# A helical minibinder for 7-cyano-7-deazaguanine reductase

The target is 7-cyano-7-deazaguanine reductase from Halobacteria, possibly one domain of it: MYEHEVKNERGALLEEIAAPSIDAGRVVSFDTEELTAFCPFDFGGPDFYRLVIRYIPGESGIESKSLKQYVESWREAEISAENLGAEIYRDITETADLVDCYVRLEQARRGGIEETVEFGAIDREILRSGARGESSAN

The starting binder has 79 residues: RRELLRMIDDLIRDLERYIDYYPDSDYYYSLRSLLRFLEKTKEVMIRDDDGYYTDSEWEWIIRKLRRMVERLLRRFFRR

Backbone model:
Amino acid sequence: MYEHEVKNERGALLEEIAAPSIDAGRVVSFDTEELTAFCPFDFGGPDFYRLVIRYIPGESGIESKSLKQYVESWREAEISAENLGAEIYRDITETADLVDCYVRLEQARRGGIEETVEFGAIDREILRSGARGESSAN
Amino acid sequence: RRELLRMIDDLIRDLERYIDYYPDSDYYYSLRSLLRFLEKTKEVMIRDDDGYYTDSEWEWIIRKLRRMVERLLRRFFRR
């Protein structure tokens, strides 16, 4: 059972990376459809999520390869969308020095009910409405 | 139902073959993680005797799994 699998909390897989020092507003966004887990209720079938992470870095951000490993570490977990999102938000904010952080999980439809769960906020919604990559005056 | 089980078995066999042939791959963790997910999904499918999920829902799940496997293996082949 003990292999390369994490023996510690999944959050320990996340690594921080130094953020650039710049005065312009900056938002980092990760968007992946590779997040999966199992439903902890009922029959316990697989759940598939789109994970969106947005943050404003302070001194650091999240290193992207470690984020990929972190996302894949959830595949055997039996966890609800709400608890999964809360764990991801906690793990990210405990790993990196961030000004703001936002996490959204969108559960893929297979039973007629679509669930979206959101944590945190970014005051500047620069990736909404196509205004990506710039801190506009809007 | 039996065709769907064969499809997931094929995916599992494909992953097992690559893990066995390339144990030092940079993709080892990803391959094993996905293999475990497929194995657990198969166990759930086997136990679904009462049709908790419809055949259409299982087909959707299998398509998602196949895309995940193909994406991982495609990156592996492109090296």

At the target site, strands contribute Thr36, Phe38, Pro46 and Phe48, loops add Phe43, Gly44, Gly45 and Arg110, and a helix carries Lys68, Glu72 and Arg75. Several more glutamates lie in the loops. The binder meets this surface with its second and third helices and the loop between them.

All structures and outcomes here are computer predictions, and none has been measured in an assay. Each variant makes two swaps in the binder and is compared with the baseline, the best design so far.

## Y29S and L34Y

With Y29S and L34Y, predicted affinity is lower. Binder position 29 makes no steady contact as either residue, and Tyr34 rests against target Arg75 as leucine did. Nearby, binder Ser30, Ser33 and Lys40 each lose a hydrogen bond. The larger ring may shift the second helix, with new contacts elsewhere failing to compensate.

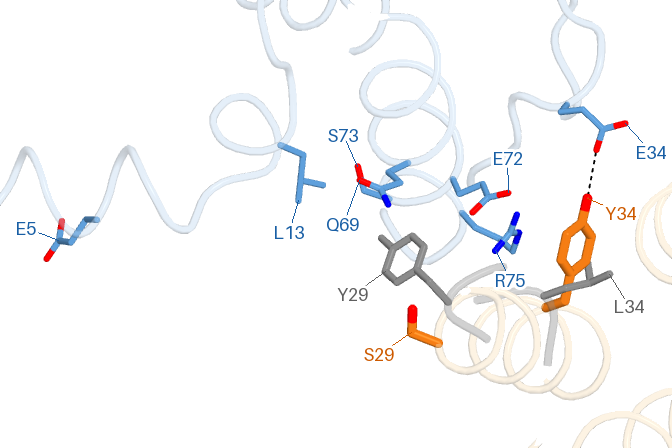
L34Y and Y29S with target Glu72 and Arg75; old side chains are gray, new ones orange and target residues blue. In every panel, a dashed line is a polar contact in that particular model; the description keeps to bonds found in a majority of the models.

## K64Q and F77E

K64Q with F77E is predicted to be advantageous and becomes the baseline. Gln64 keeps lysine's contact with target Phe48, while binder position 77 stays off the interface. Binder Trp60 gains contact with target Arg109, and binder Arg67 forms a salt bridge with target Glu33. A neutral side chain may suit the aromatic Phe48 better, but neither swap is tested alone.

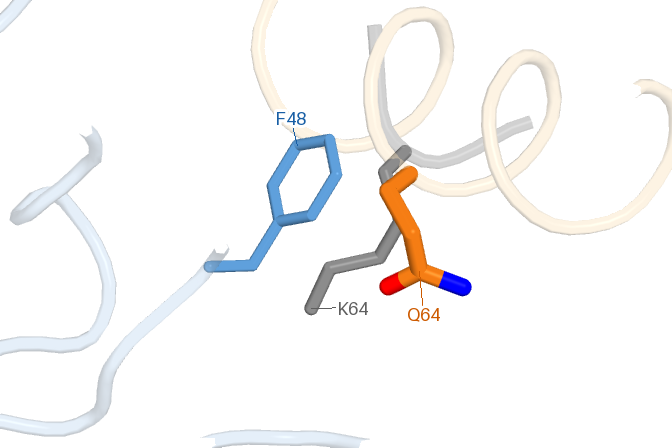
K64Q beside target Phe48.

## L34I and V44H

The modelled interaction gets much weaker with L34I and V44H. Ile34 still touches target Arg75. His44 keeps target Phe43 and hydrogen-bonds to the Gly44 backbone, but gives up valine's contact with Phe38. Binder Phe37 also loses target Phe48, and two serine hydrogen bonds disappear. One new polar contact seems a poor exchange for these losses.

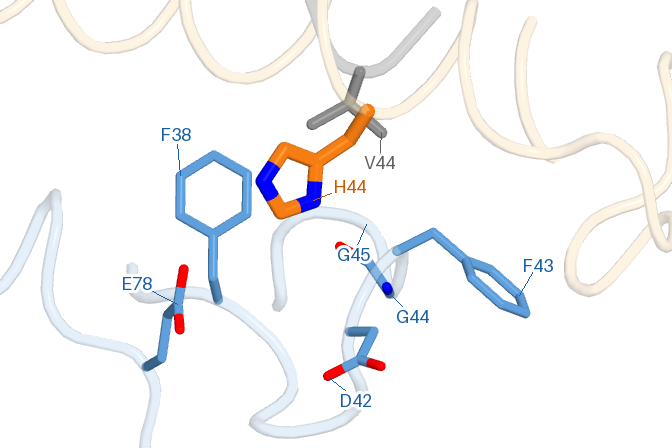
V44H with target Phe38, Phe43 and Gly44.

## I61L and R67N

The calculation disfavors I61L with R67N. Binder Ile61 lies against target Pro46 and Phe48, whereas leucine, branching farther from the backbone, reaches only Phe48. The short, neutral Asn67 loses the salt bridge to target Glu33. Either loss could matter, as could the hydrogen bonds that vanish along the binder's second helix.

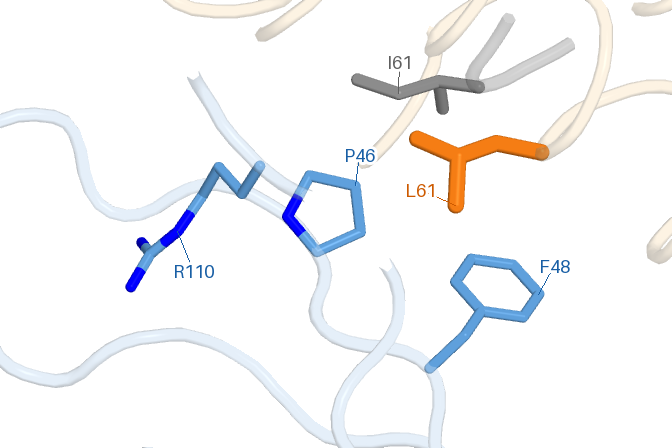
I61L with target Pro46, Phe48 and Arg110.

## Y52K and Y53I

Y52K and Y53I are predicted to be tolerated, with no clear change, and the baseline stays. In the binder's loop, Lys52 leaves target Phe43. Ile53 only grazes target Gly45, dropping tyrosine's contact with Phe43 and its hydrogen bond to Arg110. These contacts apparently contribute little here.

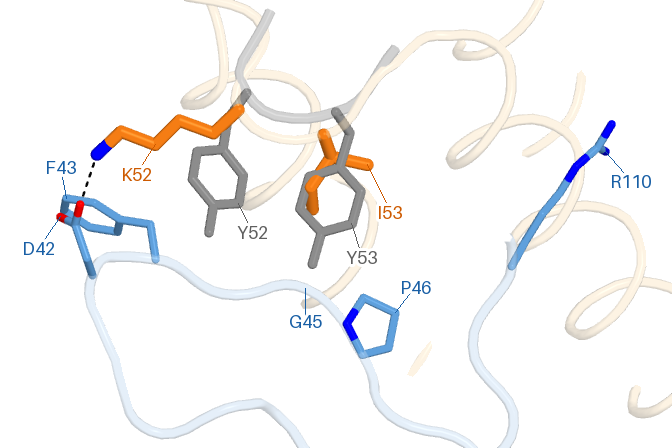
Y53I and Y52K with target Phe43, Gly45 and Arg110.

## F37K and T41S

A binder carrying F37K and T41S is less likely to bind, by the model. Its original Phe37 sits among target Thr36, Phe38, Pro46, Phe48 and Arg75. Lysine adds hydrogen bonds to Thr36 and the nearby backbone but no longer reaches Pro46 or Phe48. Since binder position 41 makes only glancing contact either way, the missing ring is the likelier cause.

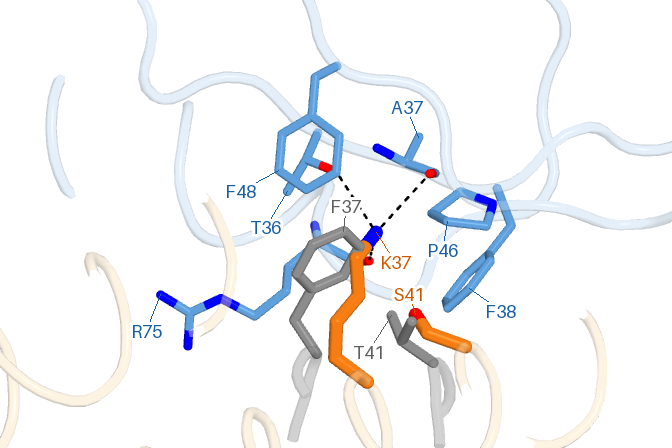
F37K and T41S with target Thr36, Phe38, Pro46 and Phe48.

## L34A and F37E

Predicted affinity is far lower with L34A and F37E. The small Ala34 scarcely reaches target Arg75. Glu37 forms a salt bridge with that arginine and a hydrogen bond to target Thr36, yet loses Pro46 and Phe48. Even a well-matched charge seems unable to replace the nonpolar surface these swaps remove.

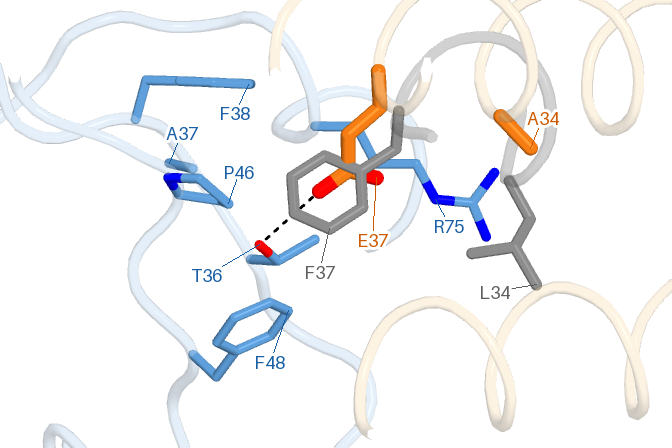
F37E and L34A with target Thr36, Phe48 and Arg75.

## D48L and R67L

D48L with R67L weakens the modelled interaction. In the binder's loop, Leu48 extends aspartate's contact with target Phe43 to Gly44 and Gly45, while binder Tyr52 loses Phe43 and Tyr53 loses Gly45. Leucine may simply displace its neighbours. Leu67 also forfeits the salt bridge to target Glu33, so the causes cannot be separated.

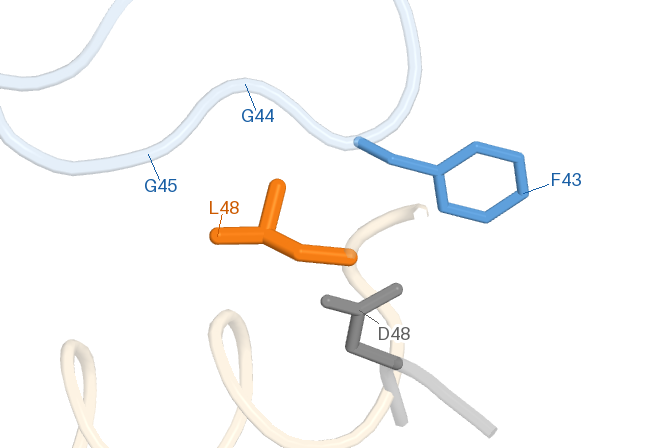
D48L with target Phe43, Gly44 and Gly45.

## K40M and L65V

K40M and L65V leave predicted affinity about the same, and are not carried forward. Met40 keeps target Phe38 and leans on Glu76, losing lysine's hydrogen bond to the Glu76 backbone and its salt bridge with Glu78. Val65 still touches target Phe48. At binder position 40, a long hydrocarbon stem may matter more than a positive tip.

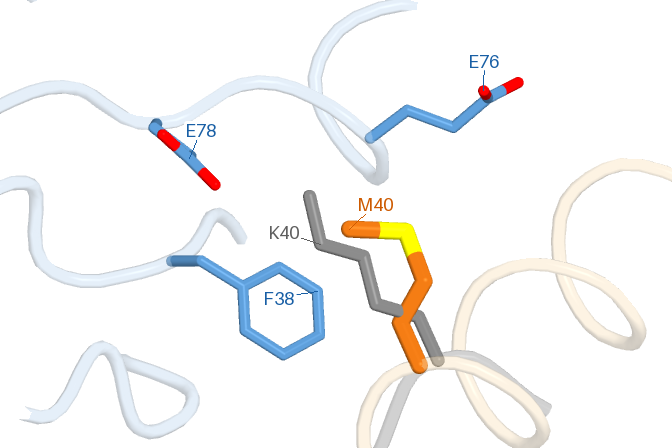
K40M with target Phe38, Glu76 and Glu78.

## K40E and V44W

The pair K40E and V44W is predicted to be very damaging. Glu40 still touches target Phe38, but loses lysine's polar contacts and brings negative charge near target Glu76 and Glu78. Trp44 spreads onto target Gly44 and Gly45 and gains a backbone hydrogen bond. Since neutral methionine was tolerated at binder position 40, charge repulsion is plausible, though tryptophan's bulk may also contribute.

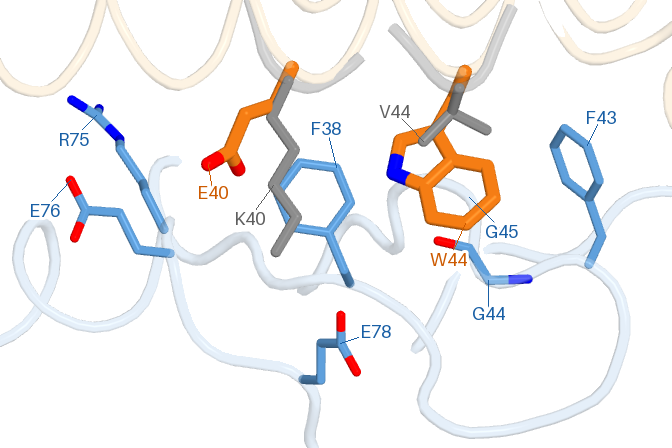
V44W and K40E with target Phe38, Phe43, Glu76 and Glu78.

## V44I and R71S

V44I with R71S is disfavored by the calculation. Ile44 retains target Phe38 and Phe43 and adds Gly45. Ser71, short and uncharged, loses arginine's salt bridges to target Glu33 and Glu34. That is the visible cost, although isoleucine cannot be cleared.

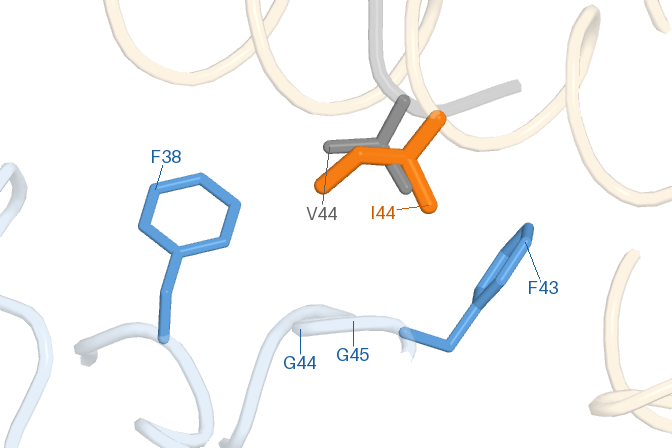
V44I with target Phe38, Phe43 and Gly45.

## F37I and R71K

By the model, F37I and R71K make binding much less likely. Ile37 touches only target Arg75, abandoning Thr36, Phe38, Pro46 and Phe48. Lys71 keeps the salt bridge to target Glu34 but not Glu33. Hydrophobicity alone seems insufficient at binder position 37, where a broad, flat ring spans residues that isoleucine misses.

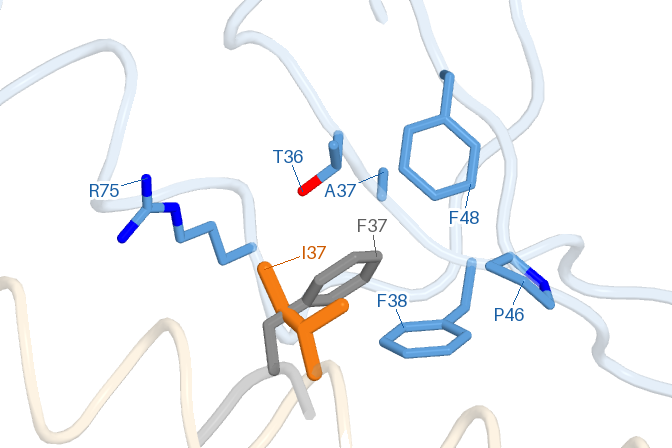
F37I with target Thr36, Phe38, Pro46, Phe48 and Arg75.

## Y27Q and M68L

The modelled interaction gets stronger with Y27Q and M68L, and this variant becomes the baseline. Gln27 hydrogen-bonds to target Lys68, where tyrosine had no steady partner. Binder Leu68 keeps target Phe48 and trades methionine's contact with Thr36 for Glu34. Binder Tyr53 also gains a hydrogen bond to the target's Gly45 backbone. The new polar contacts, leucine's less flexible side chain, or both could explain the gain.

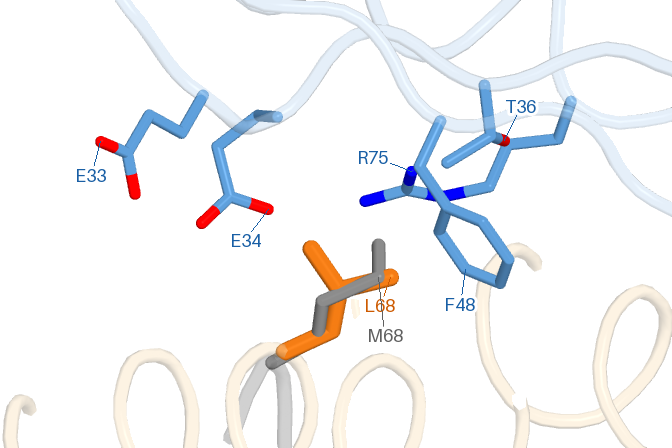
M68L with target Glu34, Thr36 and Phe48.

## F37N and I61V

The calculation strongly disfavors F37N with I61V. Asn37 keeps target Phe38 and Arg75 and hydrogen-bonds to the latter's backbone, but loses Thr36, Pro46 and Phe48. Val61 retains isoleucine's partners, target Pro46 and Phe48, while binder Leu68 slips off Phe48. Shrinking two side chains probably leaves this nonpolar patch poorly covered.

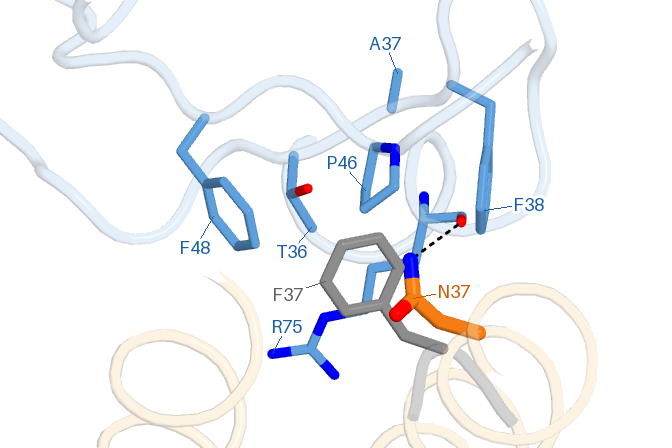
F37N with target Phe38, Pro46, Phe48 and Arg75.

## V44I and Y53I

Combining V44I and Y53I lowers predicted affinity. Ile44 now touches target Phe38 and Gly45 instead of Phe43. Ile53 loses tyrosine's hydrogen bonds to target Gly45 and Arg110. Y53I was tolerated earlier, and both variants with V44I fall behind, which casts suspicion on position 44. However, Tyr53 has an extra hydrogen bond to lose in this baseline.

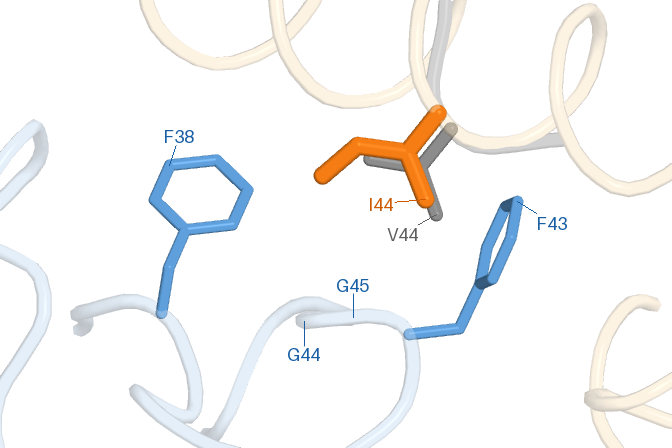
V44I with target Phe38, Phe43 and Gly45.

## T41S and Y52K

T41S and Y52K make no clear difference to the modelled interaction, so the baseline stands. Ser41 loosens threonine's contact with target Pro46, which binder Trp58 now touches. Lys52 lies against target Phe43 as tyrosine did. Both binder positions appear forgiving of these swaps.

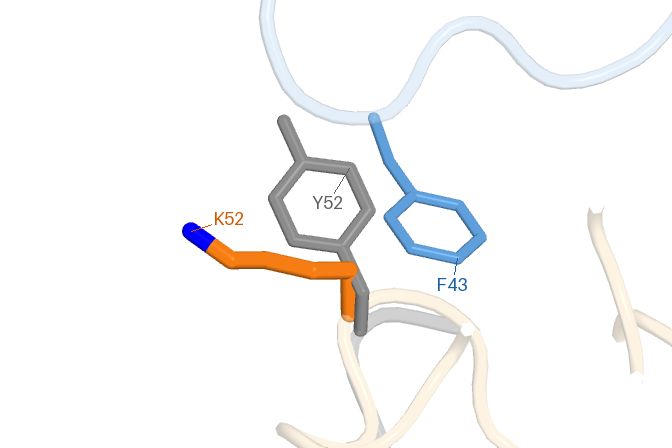
Y52K beside target Phe43.

## The final design

The best design carries Y27Q, K64Q, M68L and F77E. By the model, it is far more likely to bind than the starting design, and its interface is confidently predicted.

Its sequence is: RRELLRMIDDLIRDLERYIDYYPDSDQYYSLRSLLRFLEKTKEVMIRDDDGYYTDSEWEWIIRQLRRLVERLLRRFERR

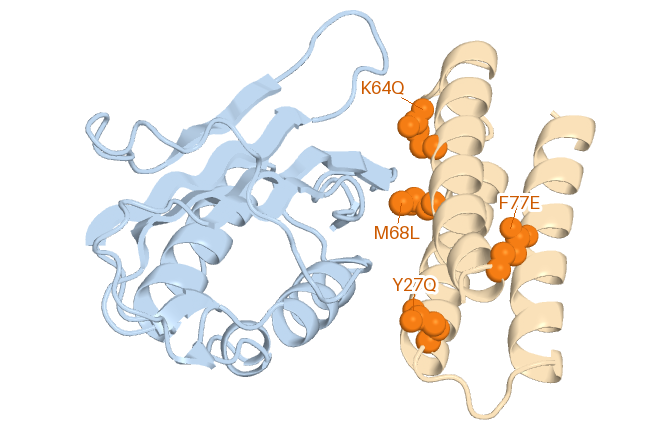
The final complex, with the target pale blue, the binder pale orange and side chains that differ from the start as orange spheres.

## What this target wants from a binder

The predictions favor an aromatic ring at binder position 37, spanning target Thr36, Phe38, Pro46, Phe48 and Arg75. Every variant replacing Phe37 falls behind, whether with a charged, polar or aliphatic residue, though each includes a second swap. Binder Trp60, Ile61, Gln64, Leu65 and Leu68 complete a largely nonpolar cover over target Phe48.

Around that core, the calculation favors binder Leu34 against target Arg75 and a compact Val44 against target Phe43. It also favors polar partners for the charged rim: binder Gln27 and Ser30 for target Lys68, and binder Arg71 for target Glu33 and Glu34. Both variants removing binder Arg67 fare worse, although it has no steady contact in the final model.

Binder positions 41, 52 and 65 appear more flexible in what they accept, and position 40 tolerates lysine or methionine. The predictions argue against acid at position 40, larger residues at 44, and trading the nonpolar core for extra hydrogen bonds or salt bridges.